# A helical minibinder against a Haloarculaceae endonuclease

The starting design is a 64-residue, three-helix minibinder that rests mainly its first and third helices on an endonuclease from Haloarculaceae. Every structure and every effect described here comes from computational prediction, not from measurement.

Target sequence: MTEVLDIRSLPRTRQERLQRSKSFGDVAEEIVAEVYGLEGLSLDPDWWDLRHPSRATKYQVKSTSTTVGNRYPGDGRFRVWEGQTRSLIASDAQATAWYAFVFLDETDGVLRITRMRPSTVNNLVQDRGGWNRSGHSMGKQHKIPWDEVF

Starting binder: DDEEAYEELKDSTRKTARARGGKFTLEQYIAIIEEAAAKNGITSPAAFESVLRLVKRTAERDAQ

Co-folded model of the target and the binder:
């Protein structure tokens, strides 16, 4: 199920944060928390962002926009890490772990939000050729085009 | 791009902080963000600002 939020209906300060920078992941996390009734926004632990206040349910938030990059613009993609995905899968007991995807749809002027079980994300990655070396300290990754999720 | 840089910096900062263990002051978190950015070649000011906002919120929560 996809939630759709008109950007113009958001509080003005949130609209301004989305417009000032293509780096809006902290705003995306706030919005996901409101949509799913979550708390958190913590740097600990390193494999999920938000948790349900009374259940063992946790969310890893990923965000992108229609177009990314300044000098060489390209289509937005969600970067997922193999290590985070494995940890989320291991902790998923009947929908107690989720990826939440936030897409800033610049064409339509809306935020689109959906969630996937981490096993579904892993299957999508495998169908797209599997996990790739990254050269980053986080290990192997996959970049999922926004239109594979939305 | 700046959003990919944000996600990378956030995740790398969390991994570095977890490896050191414990709770950190705001100044210590800033040092961890800078270390994570250097290790991964991240130079995006927007990404840094966004991770800093998250860290400030965390420090406020831990102080309560």
């Amino acid at each position: 199920m996809t939630e759709v939020l008109d950007i113009r209906s958001l509080p003005r300060t949130r609209q301004e944060r989305l417009q000032r920078s293509k780096s809006f992941g902290d705003v995306a996390e706030e919005i996901v928390a409101e949509v799913y009734g979550l708390e958190g926004l913590s740097l600990d632990p390193d494999w999920w962002d938000l948790r349900h206040p009374s259940r063992a349910t946790k969310y890893q938030v990923k965000s992108t926009s229609t177009t990314v990059g300044n000098r060489y613009p390209g289509d937005g993609r969600f970067r997922v890490w193999e290590g985070q995905t494995r940890s989320l899968i291991a902790s998923d007991a009947q929908a107690t772990a989720w990826y939440a995807f936030v897409f800033l749809d610049e064409t339509d002027g809306v935020l689109r939000i959906t969630r996937m079980r981490p096993s579904t994300v892993n299957n999508l990655v495998q169908d797209r050729g599997g996990w790739n070396r990254s050269g980053h300290s986080m290990g192997k990754q996959h970049k999922i085009p926004w239109d594979e999720v939305f | 791009d700046d959003e990919e840089a944000y996600e990378e910096l956030k995740d790398s900062t969390r991994k570095t902080a977890r490896a050191r263990g414990g709770k950190f002051t705001l100044e210590q978190y800033i040092a961890i963000i800078e270390e994570a950015a250097a290790k991964n070649g991240i130079t995006s000011p927007a990404a840094f600002e966004s991770v800093l906002r998250l860290v400030k919120r965390t420090a406020e929560r831990d102080a309560q």

Helix 1 runs from the target loop around Ser23, past target Glu29 and Asp49, to the loops carrying Pro45 and Met138. Helix 3 faces target Arg17, Asp26 and Glu30 and continues to Leu41 and Leu43. Each mutant is built on, and compared with, the best design so far, called the reference. Substitutions always refer to the binder.

## The contact faces of helices 1 and 3

The first mutant combines D11W, R14K, A17L and R53N. Binder Asp11 forms a salt bridge with target Lys62 and hydrogen bonds with Trp81 and Gln84. Binder Arg14 pairs with target Asp49, while binder Ala17 has no consistent partner. Binder Arg53 pairs with target Asp26 but lies near the positive target Arg17.

Against the target, this set is a predicted improvement and becomes the reference. Trp11 rests on target Pro45 and Met138, Lys14 keeps the bridge to target Asp49, Leu17 reaches target Leu43, and Asn53 hydrogen-bonds to target Asp26. Added nonpolar contact and less charge repulsion may both help, but their shares cannot be separated.

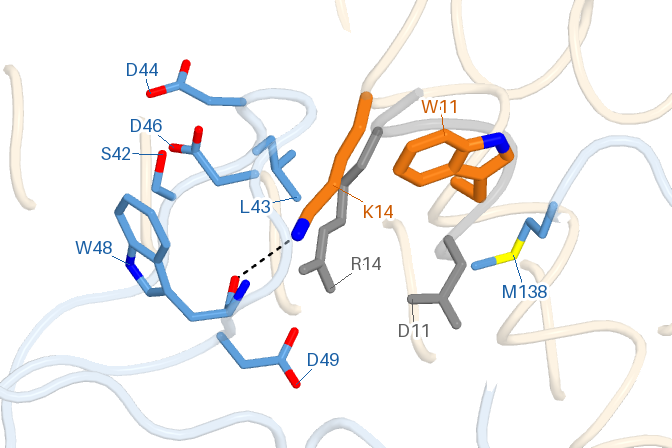
R14K and D11W beside target Leu43, Asp49 and Met138, with old side chains gray, new ones orange and target residues blue. Only one of the repeated predictions is pictured each time, with dashes for its possible hydrogen bonds; the discussion ignores those that don't recur across predictions.

The next mutant carries E8R, K10R, S50R and N53R. Binder Glu8 hydrogen-bonds to target His136, and binder Lys10 bridges target Glu29 and Asp49. Binder Ser50 hydrogen-bonds to target Arg17, Ser23 and Asp26, sharing Asp26 with binder Asn53.

In the model, this variant looks like a far worse binder than the reference. It cannot be placed reliably on the target, so there are no new contacts to explain the loss.

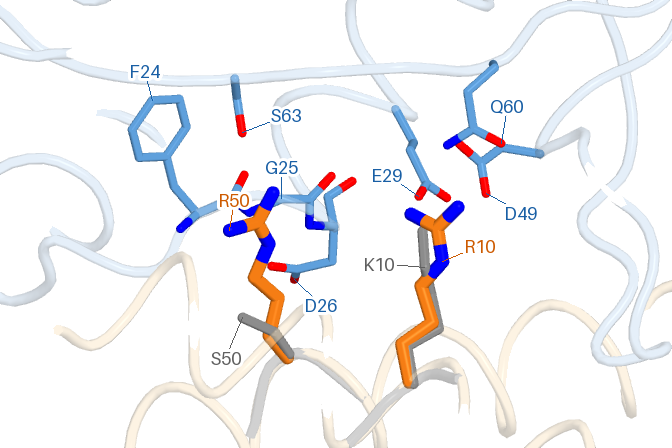
S50R and K10R, laid onto the reference pose, near target Asp26, Glu29 and Asp49.

A related mutant combines E8R, L17R, S50R and N53R. It leaves binder Lys10 alone and instead replaces Leu17, which lies against target Leu43.

In this binder, the combination is predicted to reduce binding, and its placement is again uncertain. Several long, positive side chains may be hard to accommodate together, though none can be blamed individually. Neither arginine set is kept.

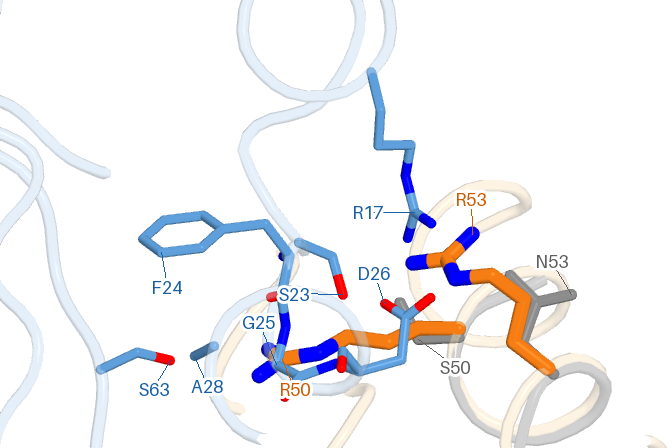
S50R and N53R, superimposed on the reference pose, near target Arg17, Ser23 and Asp26.

E8R is now made alone, replacing the glutamate that touches and hydrogen-bonds to target His136.

The computed result is an improvement on the reference, and E8R is carried forward. Arg8 lies against target His136 without the hydrogen bond, so the contacts offer little explanation; perhaps a carboxylate is unfavorable here. A useful substitution can evidently be hidden within a losing combination.

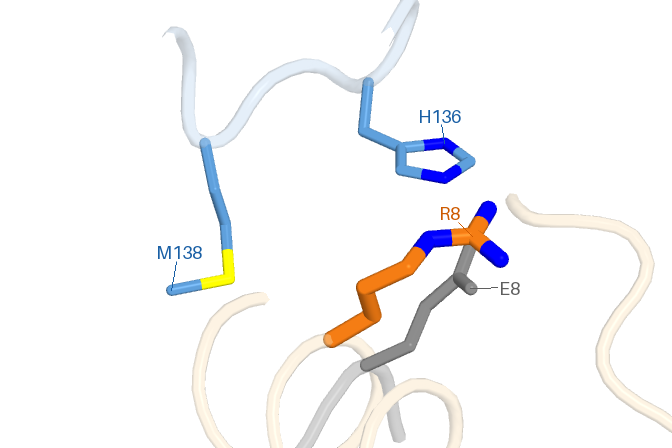
E8R beside target His136 and Met138.

## Helix 3, between target Leu43 and Asp26

V55A shortens a helix 3 valine that presses against target Leu43.

The V55A variant looks like a far better binder in the prediction and becomes the reference. Ala55 only grazes target Leu43. Elsewhere, binder Asp2 and Glu3 gain hydrogen bonds to target Ser23 and Ser63, respectively, while binder Lys14 loses its bridge to target Asp49. The smaller side chain may let the whole binder settle more comfortably.

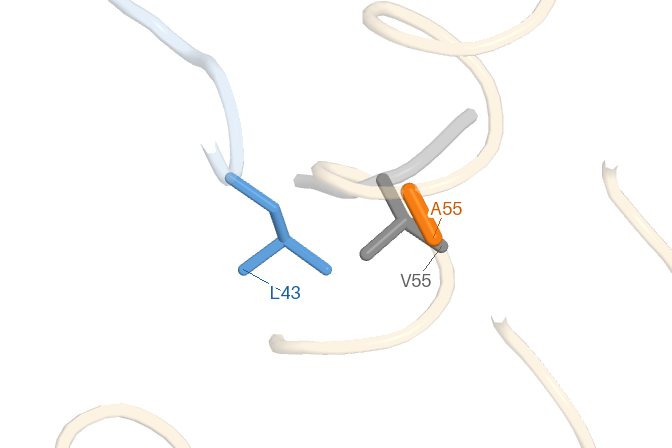
V55A beside target Leu43.

S50R on its own replaces the serine that, in this reference, hydrogen-bonds to target Arg17 and Asp26.

In this binder, S50R reduces predicted binding, so Ser50 stays. Arg50 does form a salt bridge with target Asp26 and hydrogen bonds with Ser23, but binder Asp2 loses its hold on that serine. The site probably suits a small side chain better, even when a large one brings a complementary charge.

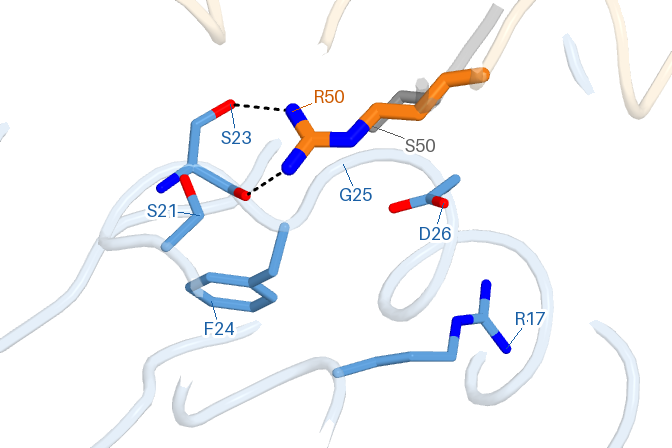
S50R among target Arg17, Ser21, Ser23 and Asp26.

R57N removes an arginine that lies against target Leu41 and forms a salt bridge with Glu30.

The prediction shows essentially no change from the reference, which keeps Arg57. Asn57 hydrogen-bonds to the backbone of target Leu41. Either this compensates for the salt bridge, or the bridge contributes little.

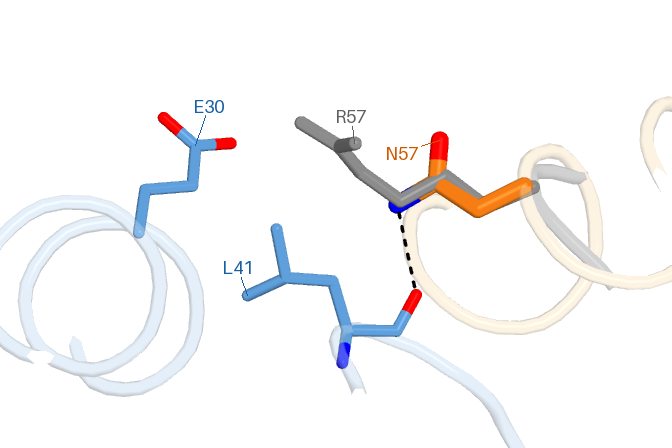
R57N beside target Glu30 and Leu41.

## The early turns of helix 1 and the neighboring face of helix 3

R8L puts leucine in place of the arginine resting on target His136.

As modelled, the R8L variant looks like neither a better nor a worse binder, and Arg8 remains. Leu8 touches target His136 and Met138. Since a neutral residue serves about equally well, the earlier gain here likely reflects removing glutamate more than adding positive charge.

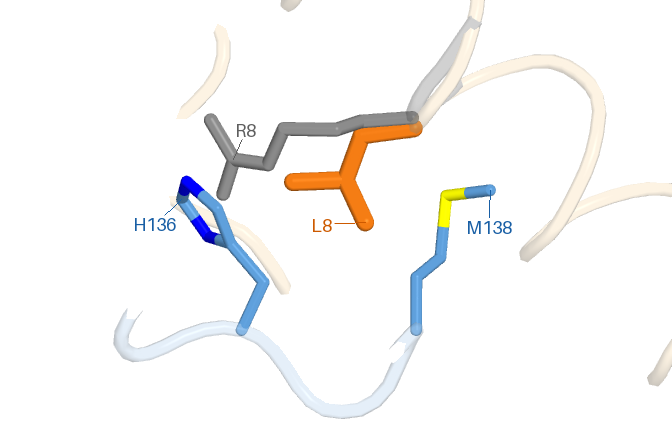
R8L beside target His136 and Met138.

Another mutant joins Y6F, S50R, N53R and D62N. Binder Tyr6 sits on target Gly25 and hydrogen-bonds to Glu29. Binder Ser50 and Asn53 both hydrogen-bond to target Asp26, while binder Asp62 makes no lasting contact.

Together, these substitutions sharply reduce predicted binding and are dropped. Phe6 still touches target Gly25 but lacks the hydroxyl for Glu29, and Asn62 finds no partner. Both new arginines pair with target Asp26, yet binder Arg53 and Arg57 now sit close to target Arg17. Crowded positive charge and the missing hydrogen bond are plausible costs.

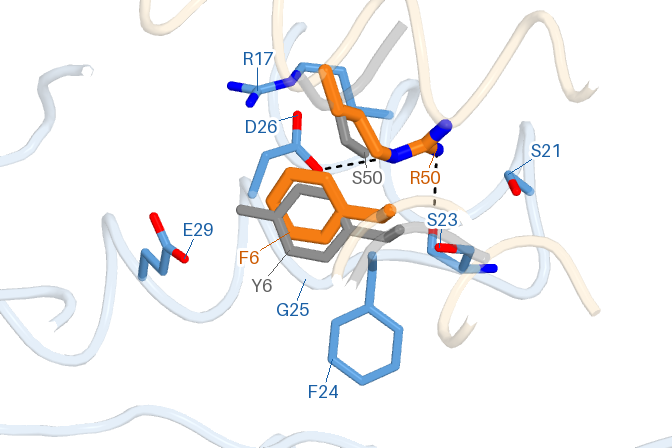
S50R and Y6F near target Ser23, Gly25, Asp26 and Glu29.

D2T changes the start of helix 1, where the aspartate touches target Ser23 and hydrogen-bonds to it through the binder backbone.

The computed outcome is about level with the reference, so Asp2 is retained. Thr2 lies against target Lys22 and Ser23, suggesting that this position does not need a negative charge.

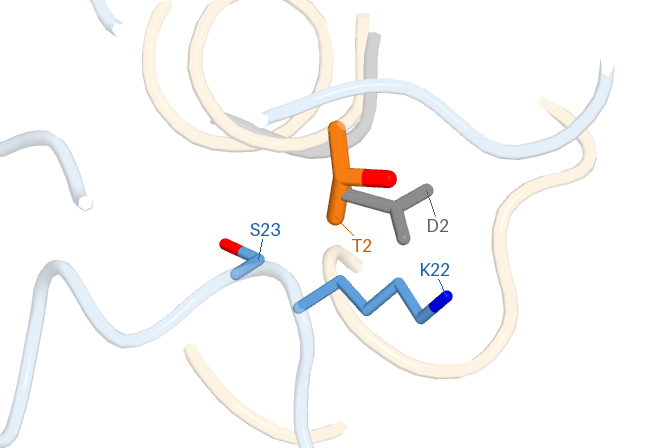
D2T beside target Lys22 and Ser23.

L54R replaces a helix 3 leucine nestled against target Leu41, Ser42 and Leu43.

The L54R variant looks like a worse binder in the model and is set aside. Arg54 gains a salt bridge with target Glu29 and hydrogen bonds to the nearby target backbone, while binder Tyr29 loses contact with target Leu43. Stripping water from a charged group in this leucine-lined site may cost more than the new bonds repay.

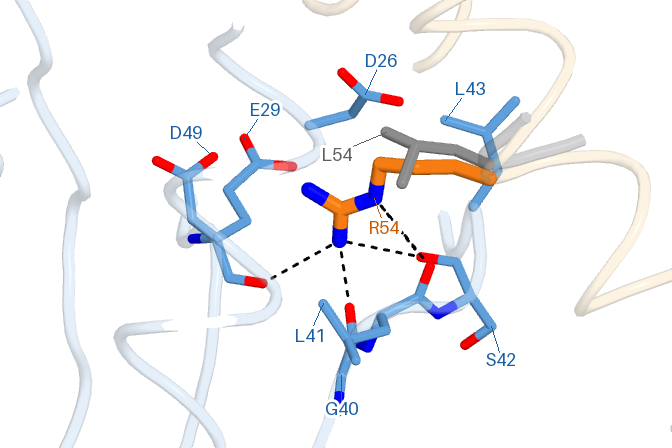
L54R among target Glu29, Leu41, Ser42, Leu43 and Asp49.

A5Q, T13V, S50R and N53K come together next. Binder Ala5 has no regular target contact, binder Thr13 just brushes target Leu43, and binder Ser50 and Asn53 engage target Asp26.

In this binder, the set is expected to weaken binding greatly, and the reference stands. Gln5 stays unengaged, Val13 meets target Leu43, and Arg50 rests on target Asp26 without a salt bridge. Lys53 pairs with target Asp26 but approaches Arg17. Bulk and like-charge repulsion are again reasonable suspects, although this mutant isolates neither.

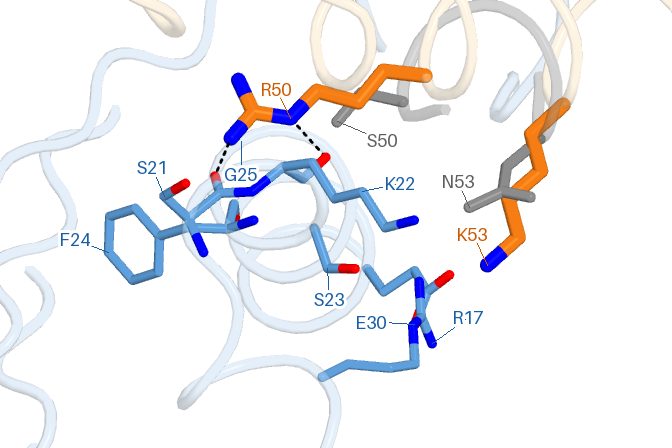
S50R and N53K near target Arg17, Ser21 and Ser23.

## Helix 1 against target Met138 and Arg79

W11Q exchanges the tryptophan lying across target Ser137 and Met138 for glutamine.

The prediction is a large regression from the reference, so Trp11 stays. Gln11 still touches target Met138 but not Ser137, and binder Lys14 loses a hydrogen bond to the backbone of target Asp44. The broad aromatic ring probably covers this surface in a way that a smaller polar group cannot.

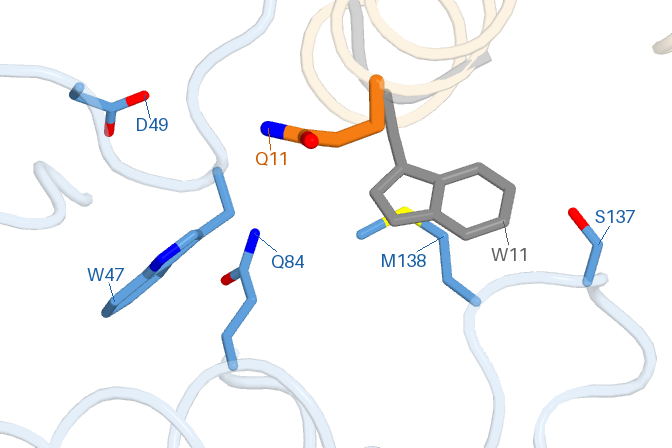
W11Q near target Trp47, Ser137 and Met138.

E4T removes a glutamate that forms a salt bridge with target Arg79 and a hydrogen bond with His136.

The modelled E4T variant looks about as good a binder as the reference, which keeps Glu4. Thr4 still leans on target Arg79, and binder Tyr6 gains contact with target Asp26 and Glu29. The charge pair appears dispensable.

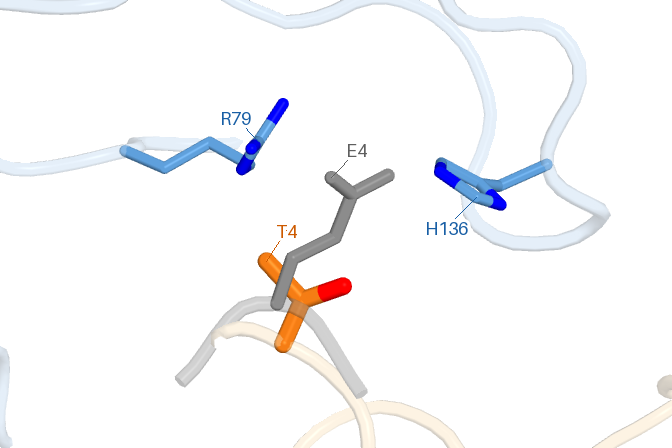
E4T beside target Arg79 and His136.

## Helices 2 and 3 beside the target loops

L54V shortens the leucine that contacts target Leu41, Ser42 and Leu43.

In this binder, L54V does not appreciably alter predicted binding and is not adopted. Val54 keeps contact with target Ser42 and Leu43, and binder Thr58 now also touches target Ser42. Taken with L54R, this suggests that nonpolar character matters more here than exact size.

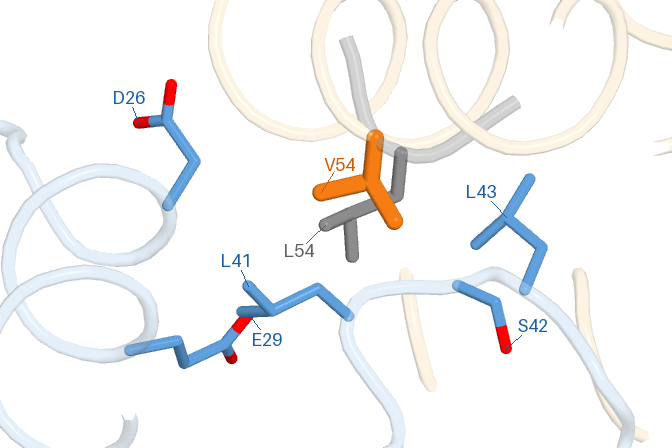
L54V beside target Leu41, Ser42 and Leu43.

N40G removes a helix 2 side chain that only skims target Ser137.

The calculation gives no real change from the reference, and Asn40 stays. Gly40 has no stable contact with the target, so the original touch probably adds little.

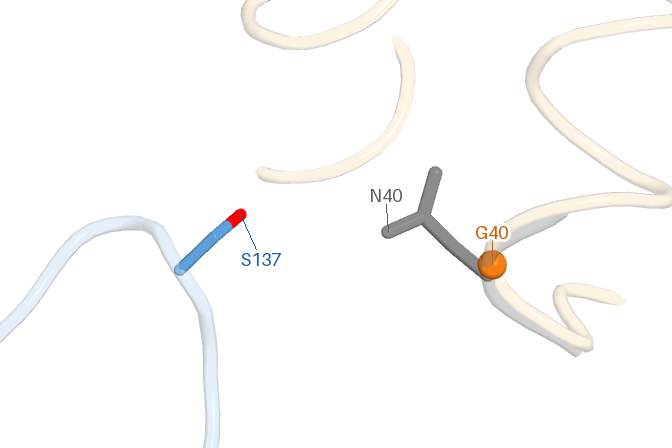
N40G near target Ser137.

N40H puts a ring in place of the same asparagine, at the edge of target Ser137's reach.

The N40H variant looks like neither a stronger nor a weaker binder in the prediction and is not kept. His40 likewise finds no consistent partner, which fits a peripheral position.

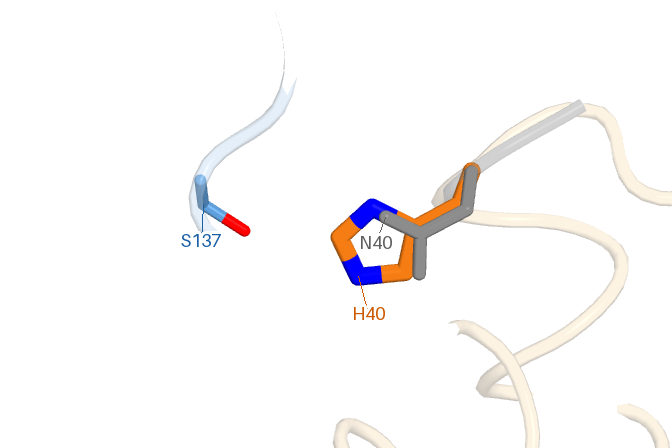
N40H near target Ser137.

A46V enlarges a helix 3 alanine in glancing contact with target Arg17, Ser21 and Ser23.

In this binder, A46V leaves computed binding about the same, and Ala46 is retained. Val46 rests on target Ser21, while binder Glu49 no longer packs against target Arg17. Small gains and losses may cancel.

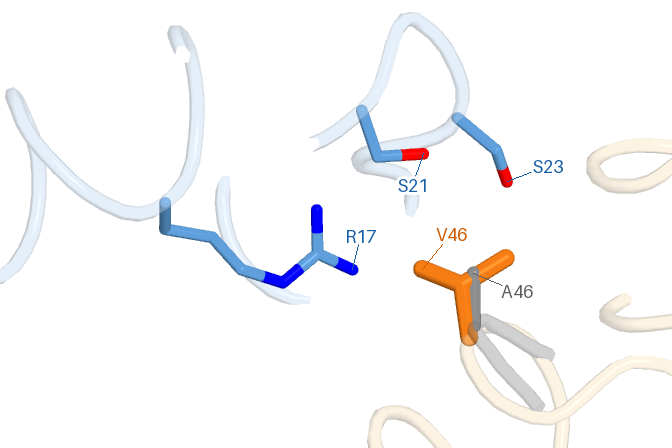
A46V beside target Arg17, Ser21 and Ser23.

## The interface as a whole

The best design overall is the reference established by V55A. It carries E8R, D11W, R14K, A17L, R53N and V55A, and is predicted to bind far better than the start.

Its sequence: DDEEAYERLKWSTKKTLRARGGKFTLEQYIAIIEEAAAKNGITSPAAFESVLNLAKRTAERDAQ

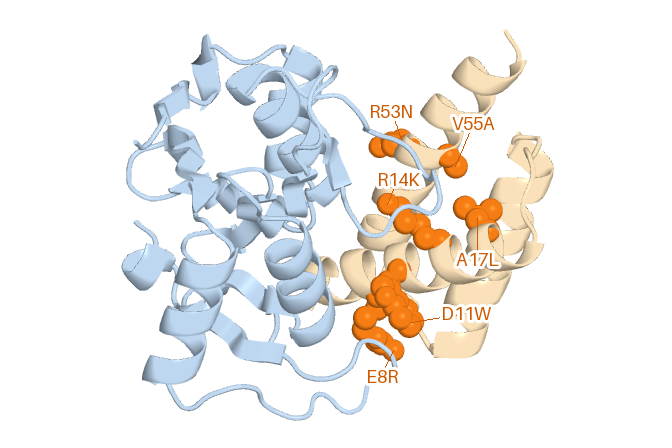
The whole final complex, with the target pale blue, the binder pale orange and side chains that differ from the start as orange spheres.

The predictions most clearly favor a large aromatic side chain at binder position 11, against target Ser137 and Met138, and a small one at 55, beside target Leu43. They also favor leucine or valine at 54, a small polar residue at 50 facing target Asp26, and arginine or leucine over glutamate at 8.

The favored design also places binder Tyr6 and Lys10 at target Glu29, binder Lys14 and Leu17 along the target's Leu43 loop, and a neutral Asn53 at target Asp26, although these positions are varied only in combinations. Binder positions 2, 4, 40, 46 and 57 tolerate the substitutions tried.

The predictions argue against arginine at 50 or 54 and, less certainly, a positive residue at 53, where reaching target Asp26 also means approaching target Arg17. On this surface, they favor side chains of suitable size and polarity over additional salt bridges.